# Fitting a nanobody to an archaeal DUF559 protein

A protein surface that mixes oily side chains, charges and exposed backbone poses a chemical problem: a binder must displace water from the oily parts while replacing the hydrogen bonds that water gave the rest. Here that surface belongs to an archaeal DUF559 domain-containing protein.

Target: MSWPNHLTKLSNESYKHFVAKAILFWILRDMKHDVSSEWKVPNGYVDLCDKTTRTLYEIEFHVSKSYRNRKIEQYRMPGYEIIIVDCTRLPSNVEEIRKYLEQFVVPD

Starting nanobody: QVQLQESGGGLVQAGGSLRLSCAASGSVDSIFSMGWYRQAPGKQRELLASINRDGYTNYADSVKDRFTISRDNAKNTVYLQINSLKPEDTAVYYCNSLLRENNVVDPDYWGQGTQVTVSS

Backbone model:
Amino acid sequence: MSWPNHLTKLSNESYKHFVAKAILFWILRDMKHDVSSEWKVPNGYVDLCDKTTRTLYEIEFHVSKSYRNRKIEQYRMPGYEIIIVDCTRLPSNVEEIRKYLEQFVVPD
Amino acid sequence: QVQLQESGGGLVQAGGSLRLSCAASGSVDSIFSMGWYRQAPGKQRELLASINRDGYTNYADSVKDRFTISRDNAKNTVYLQINSLKPEDTAVYYCNSLLRENNVVDPDYWGQGTQVTVSS
Repeated sequence: MSWPNHLTKLSNESYKHFVAKAILFWILRDMKHDVSSEWKVPNGYVDLCDKTTRTLYEIEFHVSKSYRNRKIEQYRMPGYEIIIVDCTRLPSNVEEIRKYLEQFVVPD
Repeated sequence: QVQLQESGGGLVQAGGSLRLSCAASGSVDSIFSMGWYRQAPGKQRELLASINRDGYTNYADSVKDRFTISRDNAKNTVYLQINSLKPEDTAVYYCNSLLRENNVVDPDYWGQGTQVTVSS
């Protein structure tokens, strides 16, 4: 469920994926953006929706370019852009993860 | 595709400064963000600073008081001013570019690196 400014961990979500989602969520919240997790789009749910910038963020650990293109088309939502956050080389240190994820952030 | 060319590395005494440059060519309009990493022998590559196309900058806490990233959009060149250098800053410094392709940000574009060696 996608309550405003609420972070949700799914039962089948790996902790690595959740940690990345949580850090990105709080990066955006510290910027005072309105953010929801597990946001409904026409063909599924995306990890994070930044309503302030109209940006959808999908965190992926196992992607080829063809897979990414298919995900973009699957998650297309009018008025929003989607960013596939490539975490195939995500650092294992939390401070390094934060710096890595900040590179993908769309500022207001 | 982009091509990234670093320059400005070298040998410098502790307390000194260098200015690293990274010139981008090719599909430069697709650049989402550019940044600087470094890698010392036996260590993982660490992000030092980044700058997006809107001019927003981000710094690693360990370097934010000493390093400054800037961009010359006309030259598609990003600079890293590195001041008050210490021997522990000795590393290969890499330019990196994140490209936006089909609303996907791809972080896998790297230069060949430039060596910075800080003598005590």

Every structure and outcome below is computed, with no binding measurement behind it. Numbering is sequential along each chain rather than following an antibody scheme. Residues belong to the binder unless marked as the target's, and the parent is the best design so far.

## 1. P107G

P107 lies in CDR3, the third binding loop, and the starting design has no reliable pose from which to read contacts. Should the binder carry P107G, its predicted affinity will rise sharply. G107 makes no lasting contact, so glycine probably helps by freeing this version of the loop. The variant becomes the parent.

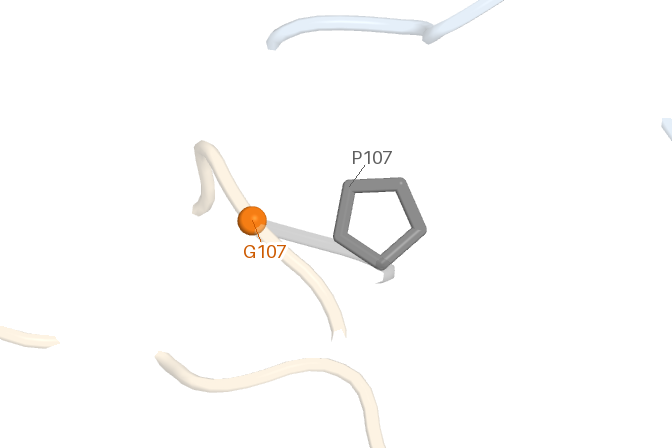
P107G, with the old binder overlaid on the new pose: old side chain gray, new orange, and no target residue (otherwise blue) near enough to draw. Dashes in these pictures mark polar contacts in a single prediction; the discussion ignores those that don't recur across predictions.

## 2. D106T

D106, in CDR3, rests against target I72 and I84. For the D106T variant, modelled affinity relative to the parent falls steeply. Threonine only grazes target R68 and D86, and V104 leaves target I82. Losing the charge or adding a branch may displace the loop.

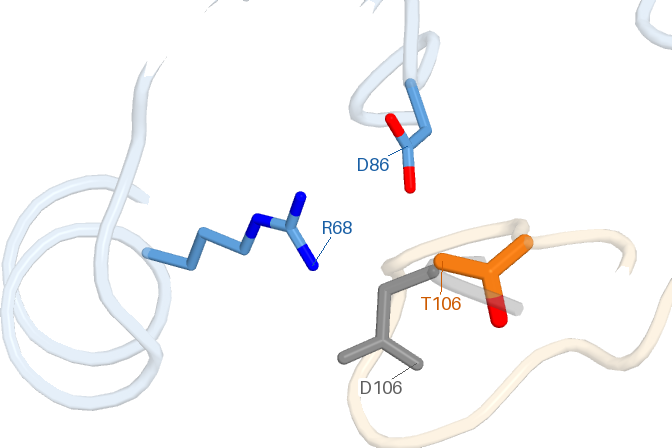
D106T beside target R68 and D86.

## 3. N58D/R100N/N103T/V105T

N58, in CDR2, hydrogen-bonds to target K99 and E102. In CDR3, R100 forms a salt bridge with target E81, while N103 and V105 pair backbone to backbone with the target strand bearing I82 and I84. The expected affinity of this variant, set against the parent, comes out far behind. No dependable pose remains, and no single mutation can be blamed.

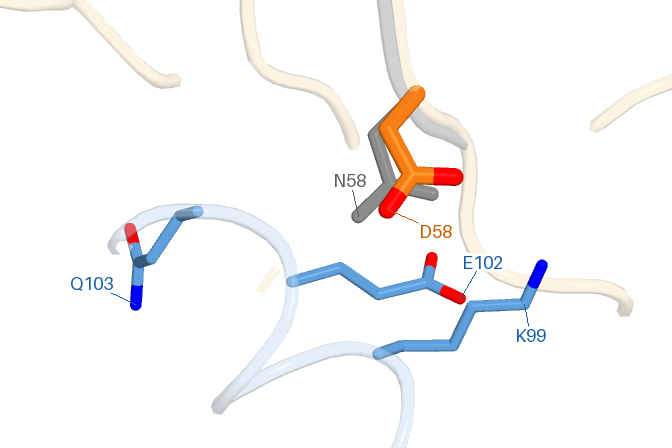
N58D overlaid on the parent's pose, with target K99, E102 and Q103.

## 4. V105L

Besides pairing with that strand, V105 lays its side chain on target I83. When you put V105L into the binder, computed affinity falls sharply. The binder has no convincing placement. Valine branches close to the backbone and favors strands; the longer leucine may fit this pairing poorly.

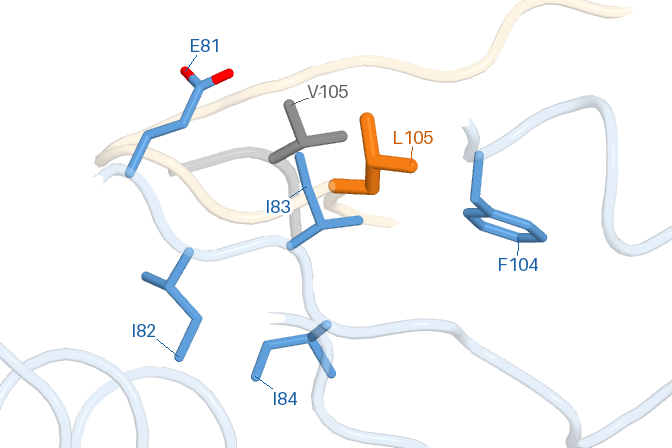
V105L among target E81, I82, I83, I84 and F104.

## 5. Y59R/D106E

The backbone of Y59, in CDR2, bonds to target K99, and D106 touches target I72 and I84. Think of Y59R/D106E as a large downgrade to predicted binding. R59 keeps the backbone bond, while E106 trades packing for a salt bridge with target R68. Y56 and V104 also lose packing, which the new charge pair apparently cannot offset.

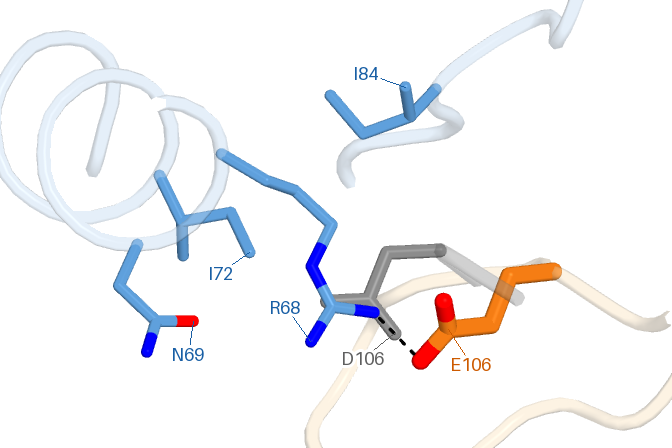
D106E with target R68, N69, I72 and I84.

## 6. F32W/D54Y

F32, in CDR1, covers target I83, F104 and V106; D54, in CDR2, has no stable partner. Should the binder carry F32W/D54Y, its modelled affinity will rise. W32 stays on target I83 and F104, Y54 covers target V106 and P107, and N52 gains a bond to the backbone of target V105. Together the rings probably bury more nonpolar surface. Both are carried forward.

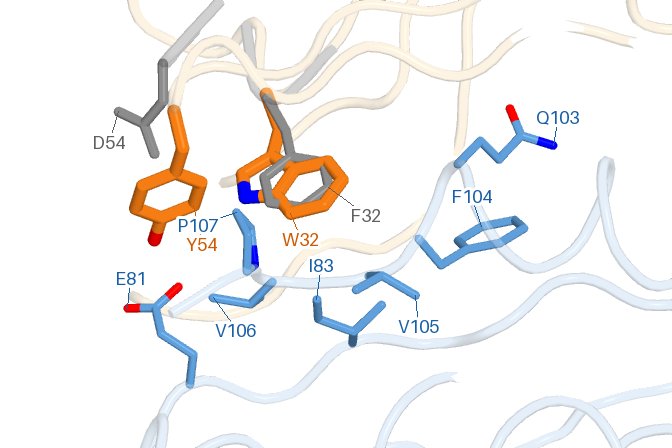
F32W and D54Y near target I83, F104, V106 and P107.

## 7. R100L/G107P

R100 pairs with the charge of target E81, while G107 has no lasting contact. For the R100L/G107P variant, predicted affinity relative to the parent falls a long way. L100 merely brushes target I83. P107 meets target D86, but N102 and N103 lose backbone bonds. A missing salt bridge, a stiffer loop or both could be responsible.

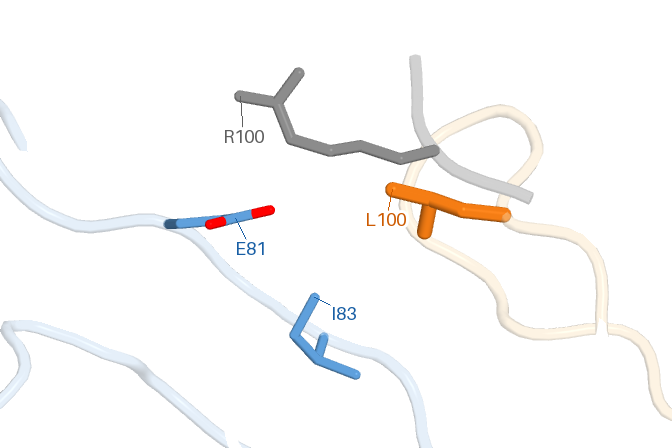
R100L beside target E81 and I83.

## 8. S33A/E101V/N103D/D106S

S33 (CDR1) and E101 (CDR3) lack steady partners. N103 pairs with the backbone of target I82, and D106 touches target I84 and bridges to target R68. The computed affinity of this variant, set against the parent, comes out ahead.

The pose shifts: D103 now pairs with the backbone of target I84 and forms a salt bridge with target R76. S106 rests on target D86, while A33 and V101 skim target Q103 and R68, respectively. The new strand alignment may explain the gain, though no mutation is isolated. All four are kept.

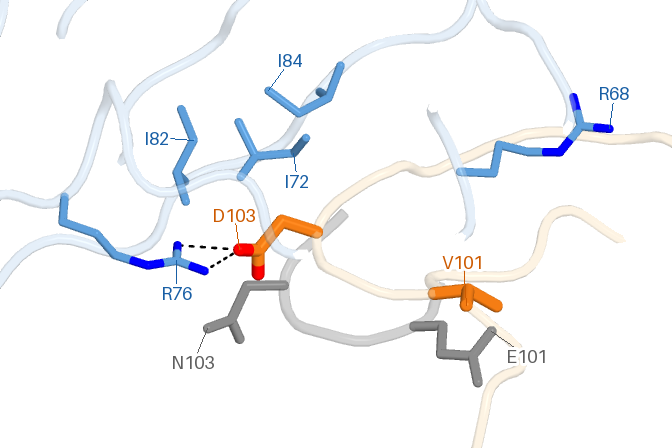
N103D and E101V, with the old binder overlaid on the new pose, near target R68, R76, I82 and I84.

## 9. L99Q/G107P

L99, in CDR3, has no stable contact, and G107 only grazes target R89. When you put L99Q/G107P into the binder, expected affinity rises. The Q99 backbone bonds to target R68, and P107 settles against target D86. Proline's effect seems to depend on its surroundings: the realigned loop may now accommodate a rigid ring. Both mutations join the parent.

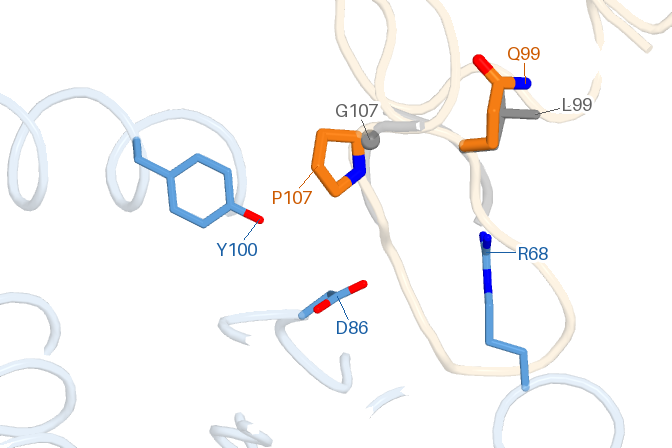
G107P and L99Q with target R68, D86 and Y100.

## 10. R100K/V101Q

R100 bridges to target E81 and bonds to the backbone of target I82; V101 leans on target R68. Think of R100K/V101Q as neutral for predicted binding. Lysine keeps only the salt bridge, while glutamine adds hydrogen bonds to target R68 and N69. Gains and losses may cancel, and the parent stays.

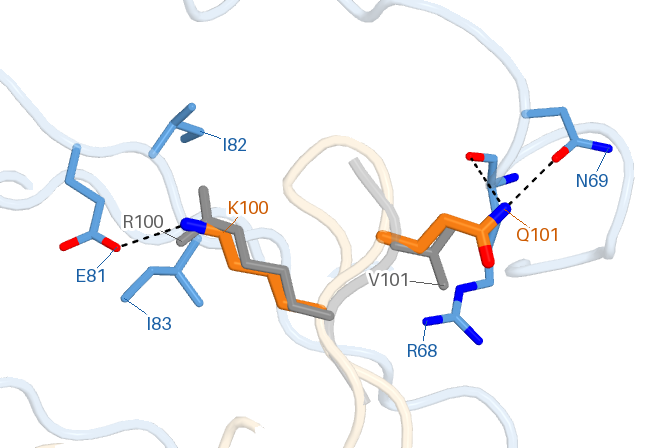
R100K and V101Q near target R68, N69, E81 and I82.

## 11. A33R/N52L

A33 lightly touches target Q103, and N52, in CDR2, bonds to the backbone of target Q103 and V105. Should the binder carry A33R/N52L, its modelled affinity will fall steeply. No trustworthy pose emerges. Leucine's side chain cannot make those bonds, and arginine may crowd the interface.

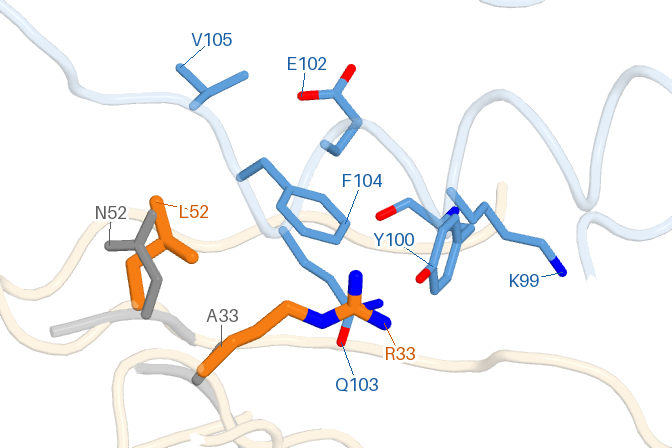
N52L and A33R overlaid on the parent's pose, near target Q103, F104 and V105.

## 12. Y54I/V101Q

Y54 bonds to target E81 and covers target V106 and P107; V101 contacts target R68. For this variant, computed affinity relative to the parent falls sharply. I54 retains only target P107, Q101 adds a bond to target N69, and L47 loses its backbone bonds. Since V101Q is tolerated alongside R100K, the lost ring is the likelier cause.

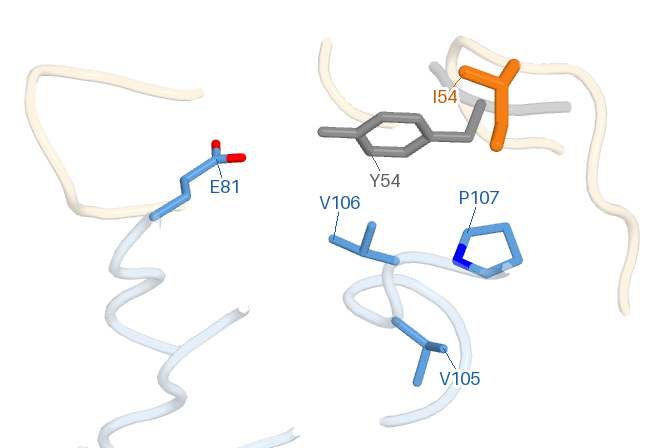
Y54I with target E81, V105, V106 and P107.

## 13. V105K

V105 now pairs with the backbone of target I84 and D86 and touches target F104. The predicted affinity of the V105K variant, set against the parent, comes out far behind. The pose becomes uncertain, as with leucine earlier, suggesting that compact shape matters here as well as nonpolar character.

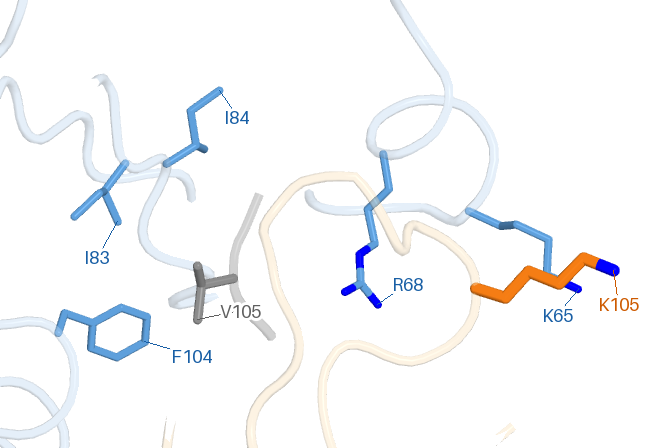
V105K overlaid on the parent's pose, near target I83, I84 and F104.

## 14. W32K/V104W

W32 covers target I83, F104 and V106, while V104, in CDR3, nestles among target V63, Y67, R68 and I84. When you put W32K/V104W into the binder, expected affinity drops greatly. No reliable pose survives. Lysine would put charge on an oily patch, and tryptophan may overfill valine's space.

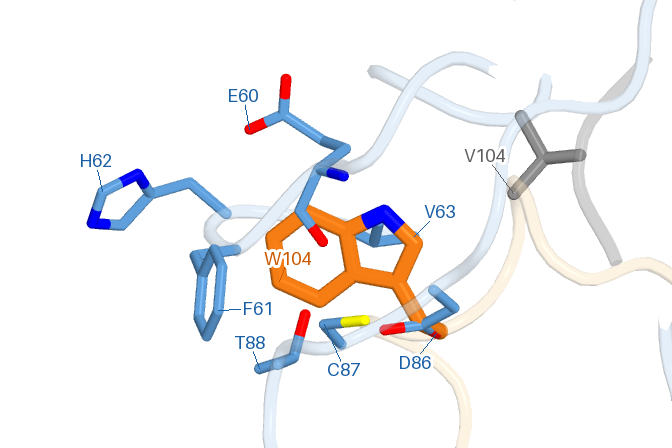
V104W overlaid on the parent's pose, near target F61, H62, V63 and D86.

## 15. N52L/V101W/V105K/S106R

N52 and V105 bond to target backbone, V101 touches target R68, and S106 bonds to target D86. Think of this set as a severe downgrade to modelled binding. The binder cannot be placed with confidence. V105K does that alone, so little can be inferred about the others.

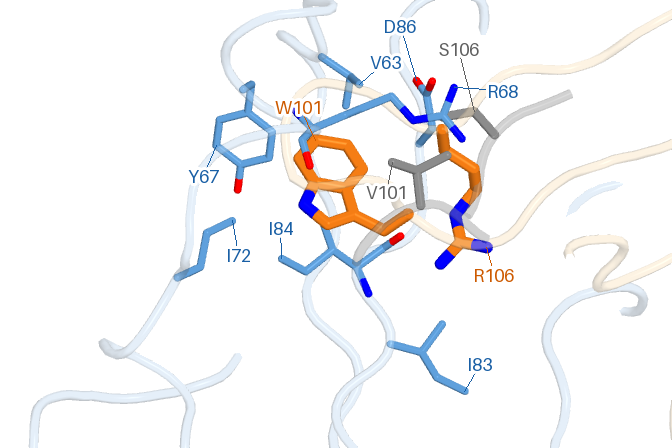
V101W and S106R overlaid on the parent's pose, near target Y67, R68, I84 and D86.

## 16. S50Q/S106N

S50, in CDR2, sits against target Q103, and S106 bonds to target D86. Should the binder carry S50Q/S106N, its computed affinity will fall sharply. Q50 gains a hydrogen bond to target Q103, but N106 loses serine's, and framework L47 loses backbone bonds to target E96 and K99. The larger side chains may wedge the surfaces apart.

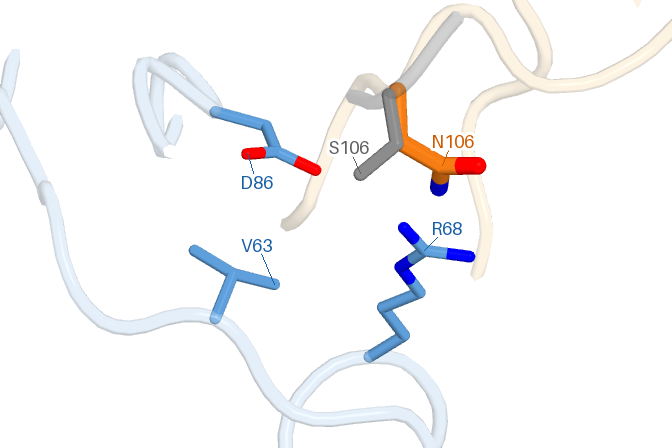
S106N with target V63, R68 and D86.

## 17. Y59R

Y59 now bonds through its backbone to target R98. For the Y59R variant, predicted affinity relative to the parent stays about level. R59 only brushes that residue, so the bond seems dispensable. This points to D106E as the problem in variant 5, although that parent differs. Y59R is not kept.

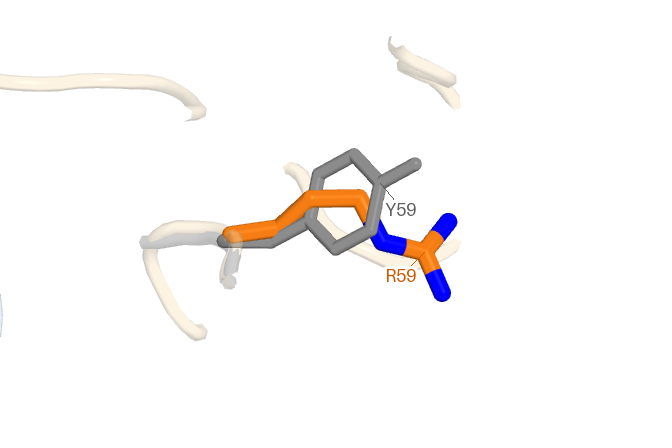
Y59R, with no target residue near enough to draw.

## 18. Y54R/S106T

Y54 contacts target E81, V106 and P107, while S106 bonds to target D86. The modelled affinity of this variant, set against the parent, comes out far behind. R54 keeps only target P107, and T106 leaves target D86. Either may hurt, since both echo earlier losses at these positions.

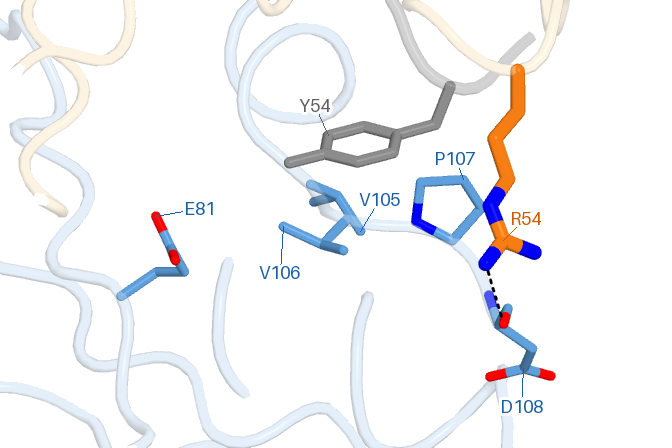
Y54R near target E81, V106, P107 and D108.

## 19. Y54F/N58R

Y54 bonds to target E81 besides its packing; N58 bonds to target R98 and touches target E102. When you put Y54F/N58R into the binder, expected affinity roughly holds. F54 still covers target V106 and P107, suggesting that the ring matters more than the hydroxyl. R58 bridges to target E102 but nears the positive target R98, perhaps an even trade. The parent stays.

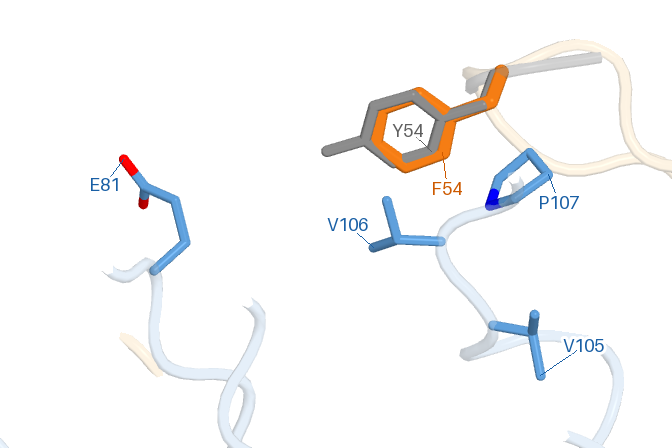
Y54F with target E81, V105, V106 and P107.

## What this target wants

The best design is variant 9, predicted to bind far better than the start. It carries F32W/S33A/D54Y/L99Q/E101V/N103D/D106S, with proline restored at 107.

Final sequence: QVQLQESGGGLVQAGGSLRLSCAASGSVDSIWAMGWYRQAPGKQRELLASINRYGYTNYADSVKDRFTISRDNAKNTVYLQINSLKPEDTAVYYCNSLQRVNDVVSPDYWGQGTQVTVSS

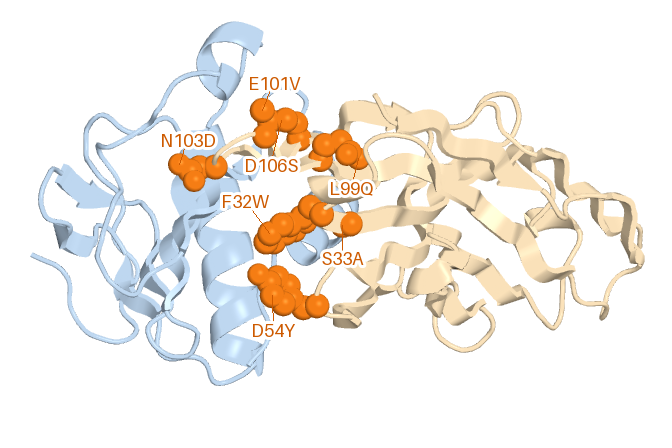
The final complex, with the target pale blue, the binder pale orange, and side chains that differ from the start as orange spheres.

The predictions favor a CDR3 that pairs its backbone with the target strand at I84 and D86, using compact valine at binder position 105. Complementary charges support it: a positive residue at 100 for target E81, and aspartate at 103 for target R76. Small serine suits 106, while proline's fit at 107 appears to depend on the rest of the loop.

They also favor aromatic rings at binder positions 32 and 54, covering target I83, F104, V106 and P107, with N52 bonding to nearby target backbone. Position 59 appears tolerant. The changes to avoid are longer side chains at 105, loss of either ring and, less certainly because these come in combinations, added bulk at 33, 50, 104 or 106. A new salt bridge or hydrogen bond is not expected to rescue a design that loses its close fit.